Recognising the sulfur carrier subunit of molybdopterin synthase with a nanobody

A binder for this site on the molybdopterin synthase sulfur carrier subunit has to meet several kinds of chemistry at once. Aromatic and aliphatic side chains lie exposed on the target's strands, acidic and basic groups stand nearby, and the chain ends in a glycine-rich tail that offers much backbone and few side chains. The problem is to cover the nonpolar surface without cutting polar groups off from water and leaving them unpaired.

The target sequence is: MPKVTVRYWAAAKAAAGVAEEPFDAATLAEALDAVRERHPGELTRVLRRCSFLIDGDPVGTRGHETVRLADGGTVEVLPPFAGG

The starting nanobody is: EVQLVESGGGLVQPGGSLRLSCAASGFTFSDYFMSWVRQAPGKGLEWIGRILSPRYTQYNPSLESLVTISRDNSKNTLYLQMNSLRAEDTATYYCAREDPDYSDDPLESLDYWGQGTTVTVSS

Backbone model:
């Protein structure tokens, strides 16, 4: 099982209550399922609006179950940004 | 202590190009969004854009065609490439670090700022 770090930004960080957490997951879908299990409240709601980076690469529109994670990798959880 | 030091400013002719650099120290550079902001003489602050990773950047839509932001995490350095410069691009350009806890407002999210480097576009 790959060991990954999930990092939270802005509203996701506030909802998680921590800046980052370790998980064991082989795909992005598995990692996000684990995040939702650990954080069933507000963070689960915030995740619906988030974008994700895998080791700095945007996931885009790929299905999360198809996105594989590397051991020691990082998932960035990025809520919407109103830049402008 | 967090330090951001911009360089590369100077006088450039209209139509020219310039690359600004920002040397970062006192924090884990790769862990932060970094922004460029400019202020023309007598004007307010204008957010240019931000970058987290080499492949994840966001720009002020009005400037997106004119600038490119990049970073080299091995050198703790942020870059701003500007092309086809015009007199209206005359400004002081600032490097700034984003506070990961804060708001969707590009300017209010910035907790540490460099001293700025001045770019003058003039014949």
């Amino acid at each position: 099982m790959p060991k990954v770090t999930v990092r939270y930004w802005a509203a996701a960080k506030a909802a998680a209550g921590v800046a980052e957490e370790p998980f064991d997951a082989a795909t992005l879908a598995e990692a996000l399922d684990a995040v939702r299990e650990r954080h069933p409240g507000e963070l689960t709601r915030v995740l619906r609006r988030c974008s994700f980076l895998i080791d700095g690469d945007p996931v885009g529109t790929r299905g999360h179950e198809t996105v594989r994670l590397a051991d020691g990798g990082t998932v960035e959880v990025l809520p919407p940004f109103a830049g402008g | 202590e967090v330090q951001l030091v911009e360089s590369g400013g100077g006088l450039v002719q209209p139509g020219g190009s310039l690359r600004l650099s920002c040397a970062a120290s006192g924090f884990t550079f790769s862990d932060y969004f970094m922004s460029w902001v400019r202020q023309a003489p007598g004007k307010g602050l204008e957010w240019i854009g931000r970058i987290l990773s080499p492949r994840y950047t966001q720009y002020n839509p009005s400037l997106e065609s004119l600038v490119t932001i990049s970073r080299d995490n091995s050198k703790n350095t942020l870059y701003l490439q500007m092309n086809s410069l015009r007199a209206e691009d005359t400004a002081t350009y600032y490097c700034a670090r984003e506070d990961p806890d804060y708001s969707d407002d590009p300017l209010e999210s910035l907790d540490y700022w460099g001293q700025g480097t001045t770019v003058t576009v003039s014949s």

Every structure here is computed, and every outcome comes from comparing predicted interfaces rather than from measurement. Residues are numbered sequentially along each chain, not by an antibody scheme. Each design makes substitutions in the reference, meaning the best binder so far, and is compared with it. The starting nanobody is the first reference.

With lysine in place of Arg55 and tyrosine in place of Gln58, both in CDR2, predicted affinity falls. In the reference, Arg55 lies against target Asp57 and forms a salt bridge with it, while Gln58 rests on target Phe81. Lysine keeps the charge but lacks the broad guanidinium group, and tyrosine adds bulk. The new binder cannot be placed reliably, and neither substitution can be blamed alone.

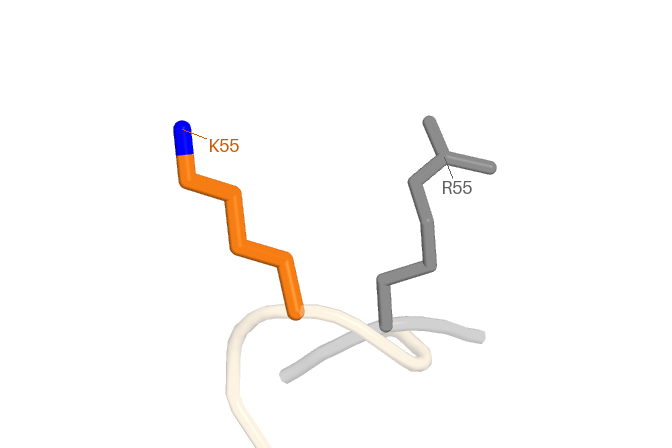
Lysine in place of Arg55, with the old binder overlaid on the new pose and no target residue near enough to draw; close-ups show old side chains in gray, new ones in orange and target residues in blue. The close-ups each come from a single predicted structure, whose polar contacts are dashed; only those that persist from model to model count as bonds in the text.

Leucine in place of Pro100, in CDR3, is expected to hurt binding. The proline sits against target Trp9, and its backbone hydrogen-bonds to that of target Ala10. Leucine is also nonpolar, yet the modelled pose becomes uncertain. The proline ring may hold the loop in a shape that allows both contacts.

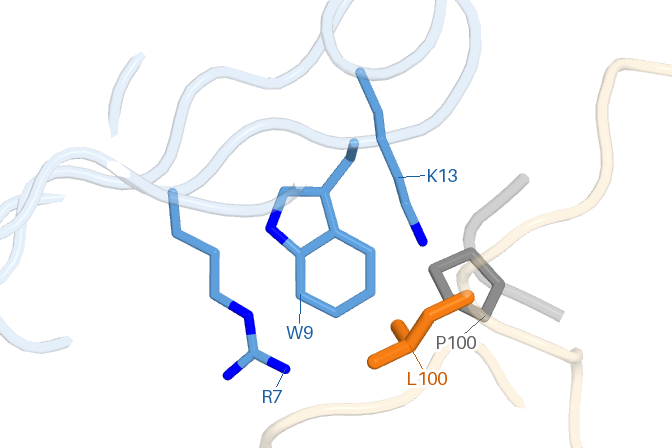
Leucine in place of Pro100, with target Arg7, Trp9 and Lys13.

Combining glutamine in place of Arg50 with lysine in place of Arg55 lowers predicted affinity. Of these CDR2 arginines, Arg50 lies against target Phe81 and Arg55 pairs with target Asp57. Glutamine is shorter and lacks a positive charge that an aromatic ring could attract, but no dependable structure emerges, and the two effects cannot be separated.

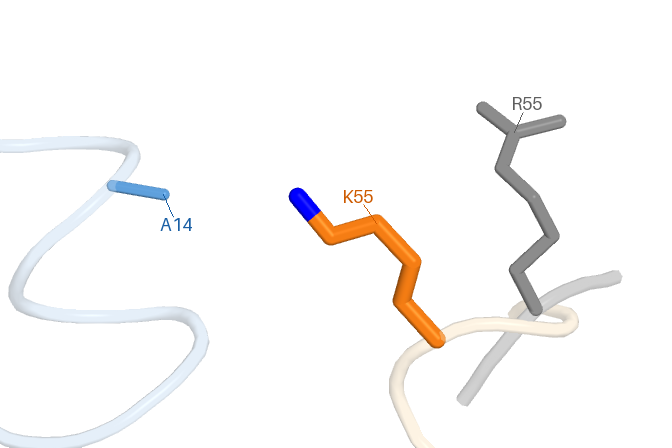
Lysine in place of Arg55, with target Ala14 and the old binder overlaid on the new pose.

Tyrosine in place of Asp101, in CDR3, makes predicted affinity fall. The aspartate forms a salt bridge with Lys13 on a target helix, which a neutral tyrosine cannot reproduce. Loss of that pairing is a plausible cause, although the position of the new ring is uncertain.

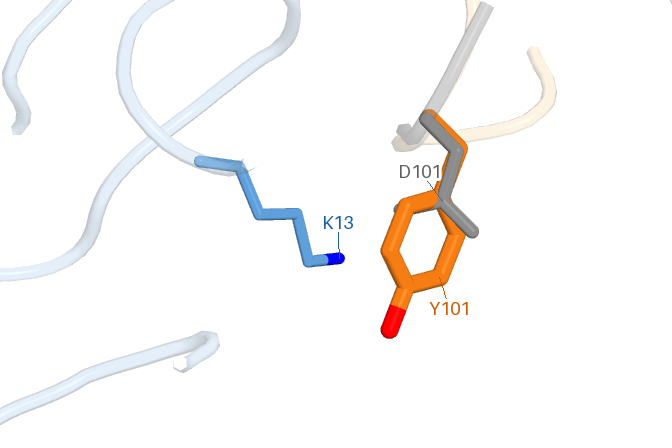
Tyrosine in place of Asp101, with target Lys13.

A design with tyrosine in place of Phe33, in CDR1, and lysine in place of Glu108, in CDR3, is expected to bind less well. Phe33 covers target Trp9 and Leu78, whereas Glu108 has no consistent partner on the target. A hydroxyl might be unwelcome on that nonpolar patch, or the charge reversal might disturb CDR3. The resulting pose is too doubtful to decide.

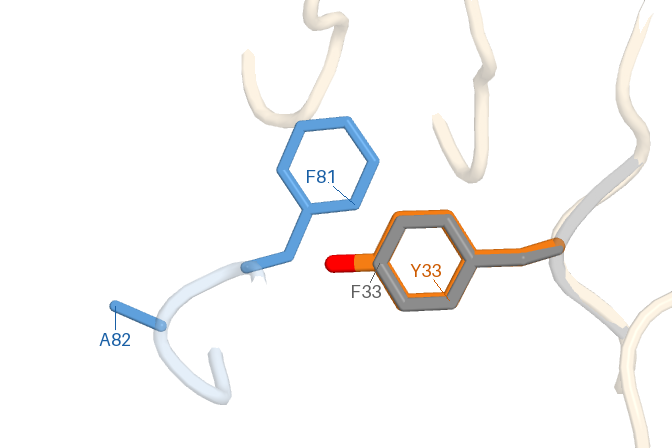
Tyrosine in place of Phe33, with target Phe81 and Ala82 and the old binder overlaid on the new pose.

With aspartate in place of Pro100, predicted affinity falls. A charged group replaces the ring that meets target Trp9, and the binder has no well-defined placement. Since leucine also fares poorly here, charge is unlikely to be the whole explanation. Both results are consistent with a need for proline's compact shape or constrained backbone.

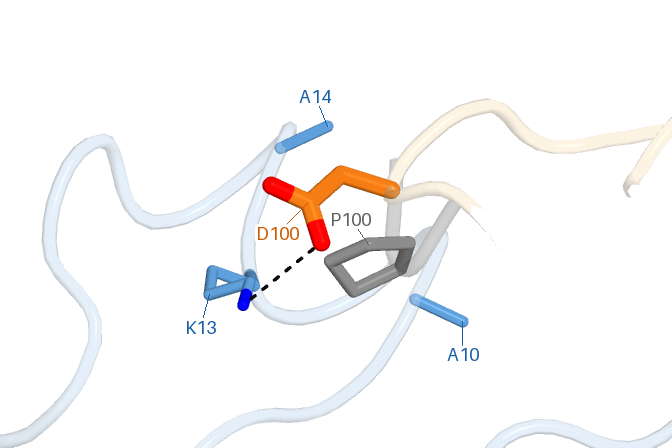
Aspartate in place of Pro100, with target Ala10, Lys13 and Ala14 and the old binder overlaid on the new pose.

Lysine in place of Arg55, together with leucine in place of Tyr102 in CDR3, is expected to hurt. In the reference, Arg55 bridges to target Asp57, while Tyr102 only grazes target Ala10. The new contacts cannot be read with confidence. Lys55 recurs in these unfavourable designs, but always beside another substitution, so its own cost remains unknown.

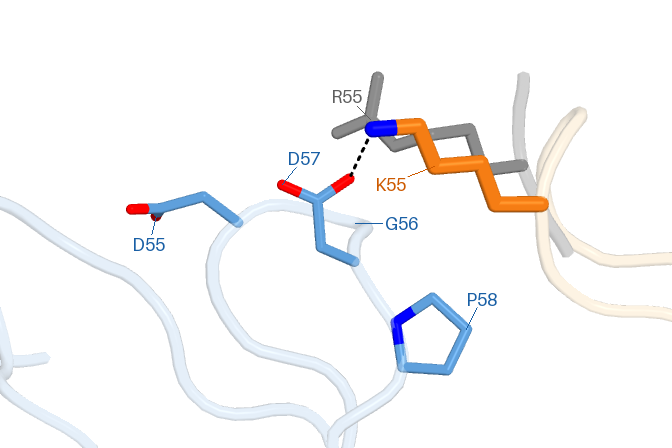
Lysine in place of Arg55, with target Asp55, Gly56, Asp57 and Pro58.

With arginine in place of Asp31, in CDR1, predicted affinity rises. The aspartate makes a backbone hydrogen bond to target Arg7, whereas the longer, positive arginine reaches target Glu20 and forms a salt bridge. It also brings like charge close to target Arg7, and framework Pro61 of the binder loses its contact with target Gly84. The new ion pair appears to outweigh these costs. This design becomes the reference, carrying Arg31 forward.

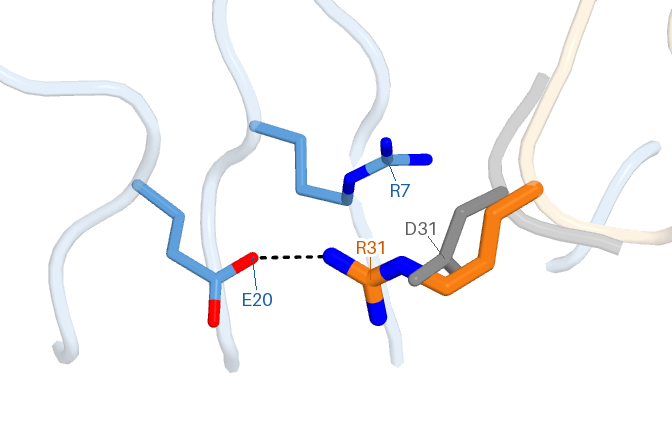
Arginine in place of Asp31, with target Arg7 and Glu20.

Aspartate in place of Arg31, with glycine in place of Tyr102, lowers predicted affinity. Asp31 makes both a backbone hydrogen bond and a salt bridge to target Arg7, but the bridge to target Glu20 is gone. Gly102, like the tyrosine, merely brushes target Ala10. The result agrees with the preference for arginine seen when position 31 changes alone, though a contribution from glycine cannot be excluded.

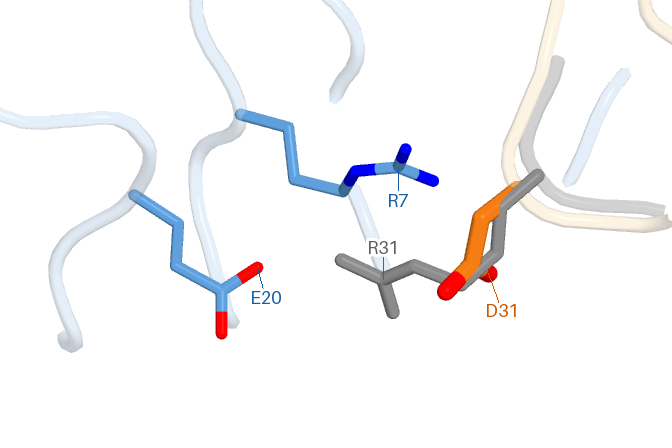
Aspartate in place of Arg31, with target Arg7 and Glu20.

With valine in place of Tyr32, in CDR1, and glycine in place of Leu52, in CDR2, predicted affinity falls sharply. Tyr32 makes only glancing contact with target Trp9, while Leu52 fits against target Trp9 and Glu76. Glycine removes that side chain and may leave a gap over the strands, and valine could alter the shape of CDR1. The complex is too uncertain to apportion the loss.

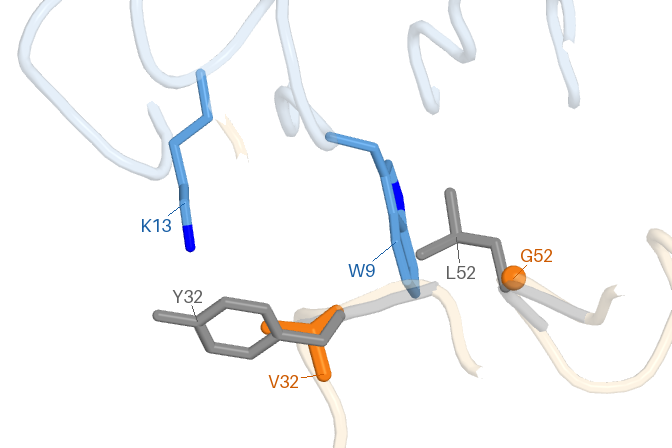
Glycine in place of Leu52 and valine in place of Tyr32, with target Trp9 and Lys13 and the old binder overlaid on the new pose.

Isoleucine in place of Arg50 is expected to hurt greatly. Arginine lies against target Phe81, and with isoleucine the binder no longer settles into a credible pose. Nonpolar character alone seems insufficient beside this ring. Arginine's reach, or the attraction between its flat cationic end and an aromatic face, may be what suits the position.

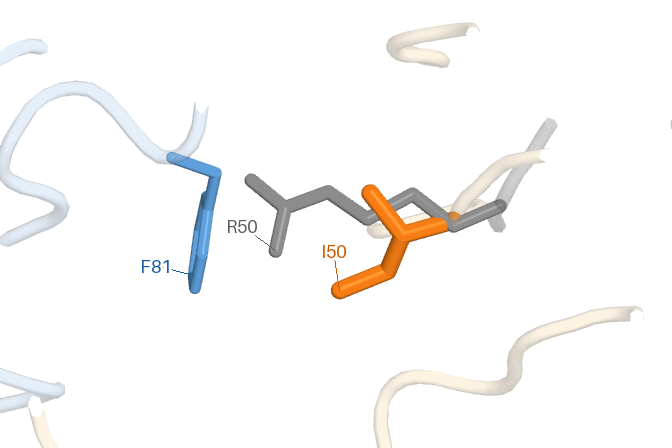
Isoleucine in place of Arg50, with target Phe81.

Serine in place of Gln58 brings a large fall in predicted affinity. In the current reference, the glutamine only skims target Phe81 and Gly84, and the serine design yields no trustworthy arrangement. Such light contacts do not explain so large a loss.

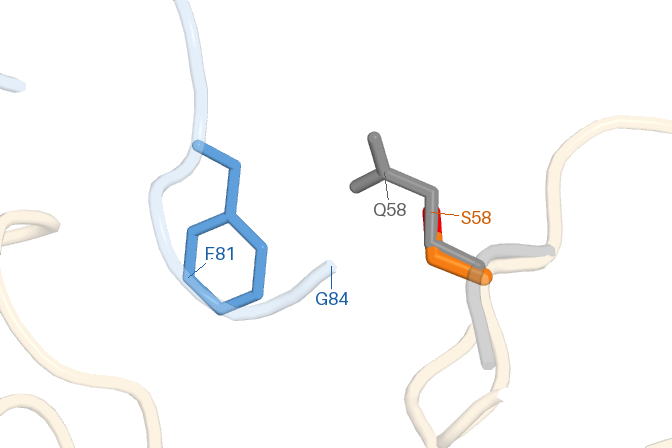
Serine in place of Gln58, with target Phe81 and Gly84.

With phenylalanine in place of Leu52 and glycine in place of Tyr102, predicted affinity rises sharply. Where leucine meets target Trp9 and Glu76, phenylalanine lies across target Leu53, Gly56 and Glu76. Binder Arg31 also gains close contact with target Arg7, while position 102 stays marginal to target Ala10. A broad, flat ring plausibly suits a surface formed partly by a glycine, which leaves its backbone accessible. The contacts thus point to Phe52, but neither substitution is tested alone, and Gly102 could help by changing the shape of CDR3. Both join Arg31 in the new reference.

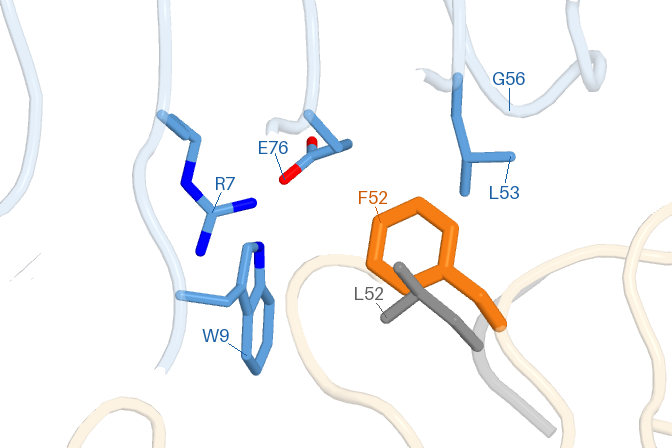
Phenylalanine in place of Leu52, with target Arg7, Trp9, Leu53, Gly56 and Glu76.

Isoleucine in place of Glu98, in CDR3, is expected to weaken binding severely. The glutamate sits at the fringe of target Trp9 and Phe81, and its replacement leaves the binder's placement unresolved. Direct contacts do not account for the loss. Glu98 may instead support the loop through polar interactions within the nanobody.

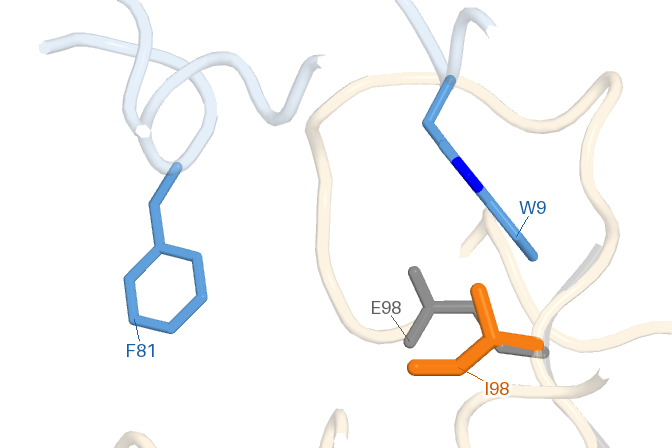
Isoleucine in place of Glu98, with target Trp9 and Phe81.

Methionine in place of Arg55 leaves predicted affinity essentially unchanged. In this reference, arginine hydrogen-bonds to the backbone of target Asp55 as well as lying against target Asp57 and pairing with its charge. Methionine gives up the polar bonds and rests along target Gly56 and Asp57. Exposed ion pairs compete with water and often yield little net benefit, so packing by a long neutral chain may compensate. The reference keeps Arg55.

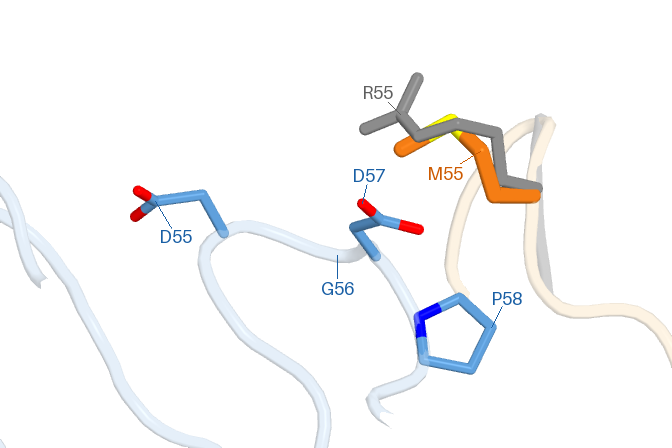
Methionine in place of Arg55, with target Asp55, Gly56, Asp57 and Pro58.

Tyrosine in place of Pro106, in CDR3, causes a steep fall in predicted affinity. Both residues contact Phe81, Ala82 and Gly83 in the target's tail, and tyrosine adds a hydrogen bond to the backbone of target Gly84. However, framework Trp47 of the binder loses its contact with target Gly83. The larger ring may displace the tail, or the loop may need proline's rigidity. An added hydrogen bond need not improve the interface as a whole.

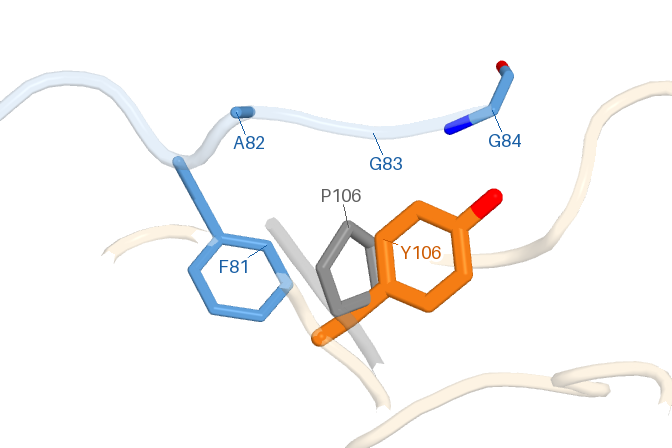
Tyrosine in place of Pro106, with target Phe81, Ala82, Gly83 and Gly84.

Methionine in place of Tyr56, in CDR2, is expected to hurt substantially. Tyrosine spans target Leu53, Pro58 and Leu78, whereas methionine retains only Leu53. Binder Glu98 gains contact with target Trp9, evidently without making up the difference. A narrow, flexible chain seems unable to cover this nonpolar patch as an aromatic ring does.

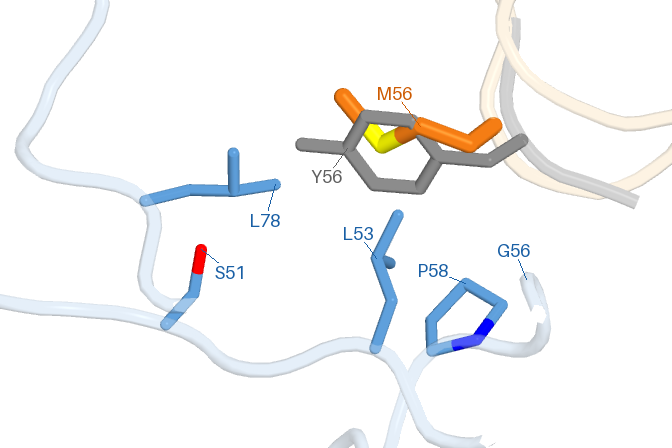
Methionine in place of Tyr56, with target Ser51, Leu53, Gly56, Pro58 and Leu78.

The best design overall carries arginine in place of Asp31, phenylalanine in place of Leu52 and glycine in place of Tyr102. Its predicted affinity is far above that of the starting nanobody, and its interface is modelled with confidence.

Its sequence is: EVQLVESGGGLVQPGGSLRLSCAASGFTFSRYFMSWVRQAPGKGLEWIGRIFSPRYTQYNPSLESLVTISRDNSKNTLYLQMNSLRAEDTATYYCAREDPDGSDDPLESLDYWGQGTTVTVSS

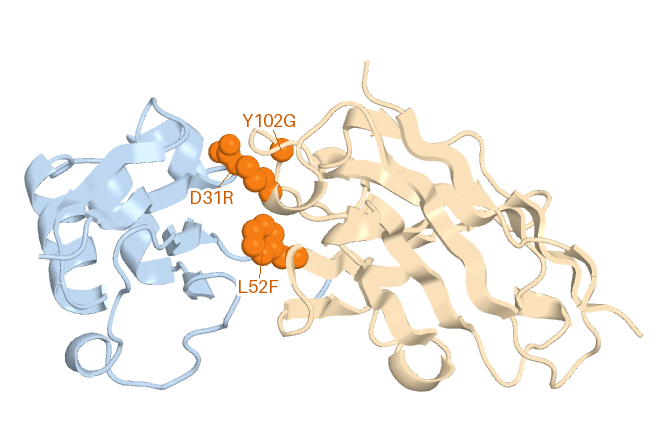
The final complex, with the target in pale blue, the binder in pale orange and the side chains that differ from the start as orange spheres.

For this target, the predictions favour aromatic cover over the strands and the adjoining loop. Binder Phe33 meets target Trp9 and Leu78, binder Tyr56 spans target Leu53, Pro58 and Leu78, and binder Phe52, favoured in combination with Gly102, lies over target Leu53, Gly56 and Glu76. Around this core they favour a long positive side chain at binder position 31 for target Glu20, and an acidic one at 101 for target Lys13. Charge appears less important at binder position 55, where methionine serves about as well as arginine.

The predictions also favour keeping the binder's CDR3 prolines, Pro100 against target Trp9 and Ala10 and Pro106 against the target's tail. That tail is further held by binder Trp47 and Arg50, and by a backbone hydrogen bond from binder Asp104 to target Ala82. The binder changes to avoid are replacing either proline, trading the ring at 56 for a flexible chain, removing the charge at 101, and shrinking 32 and 52 together. The same holds for isoleucine at 50 or 98 and serine at 58, even though Gln58 and Glu98 hardly reach the target.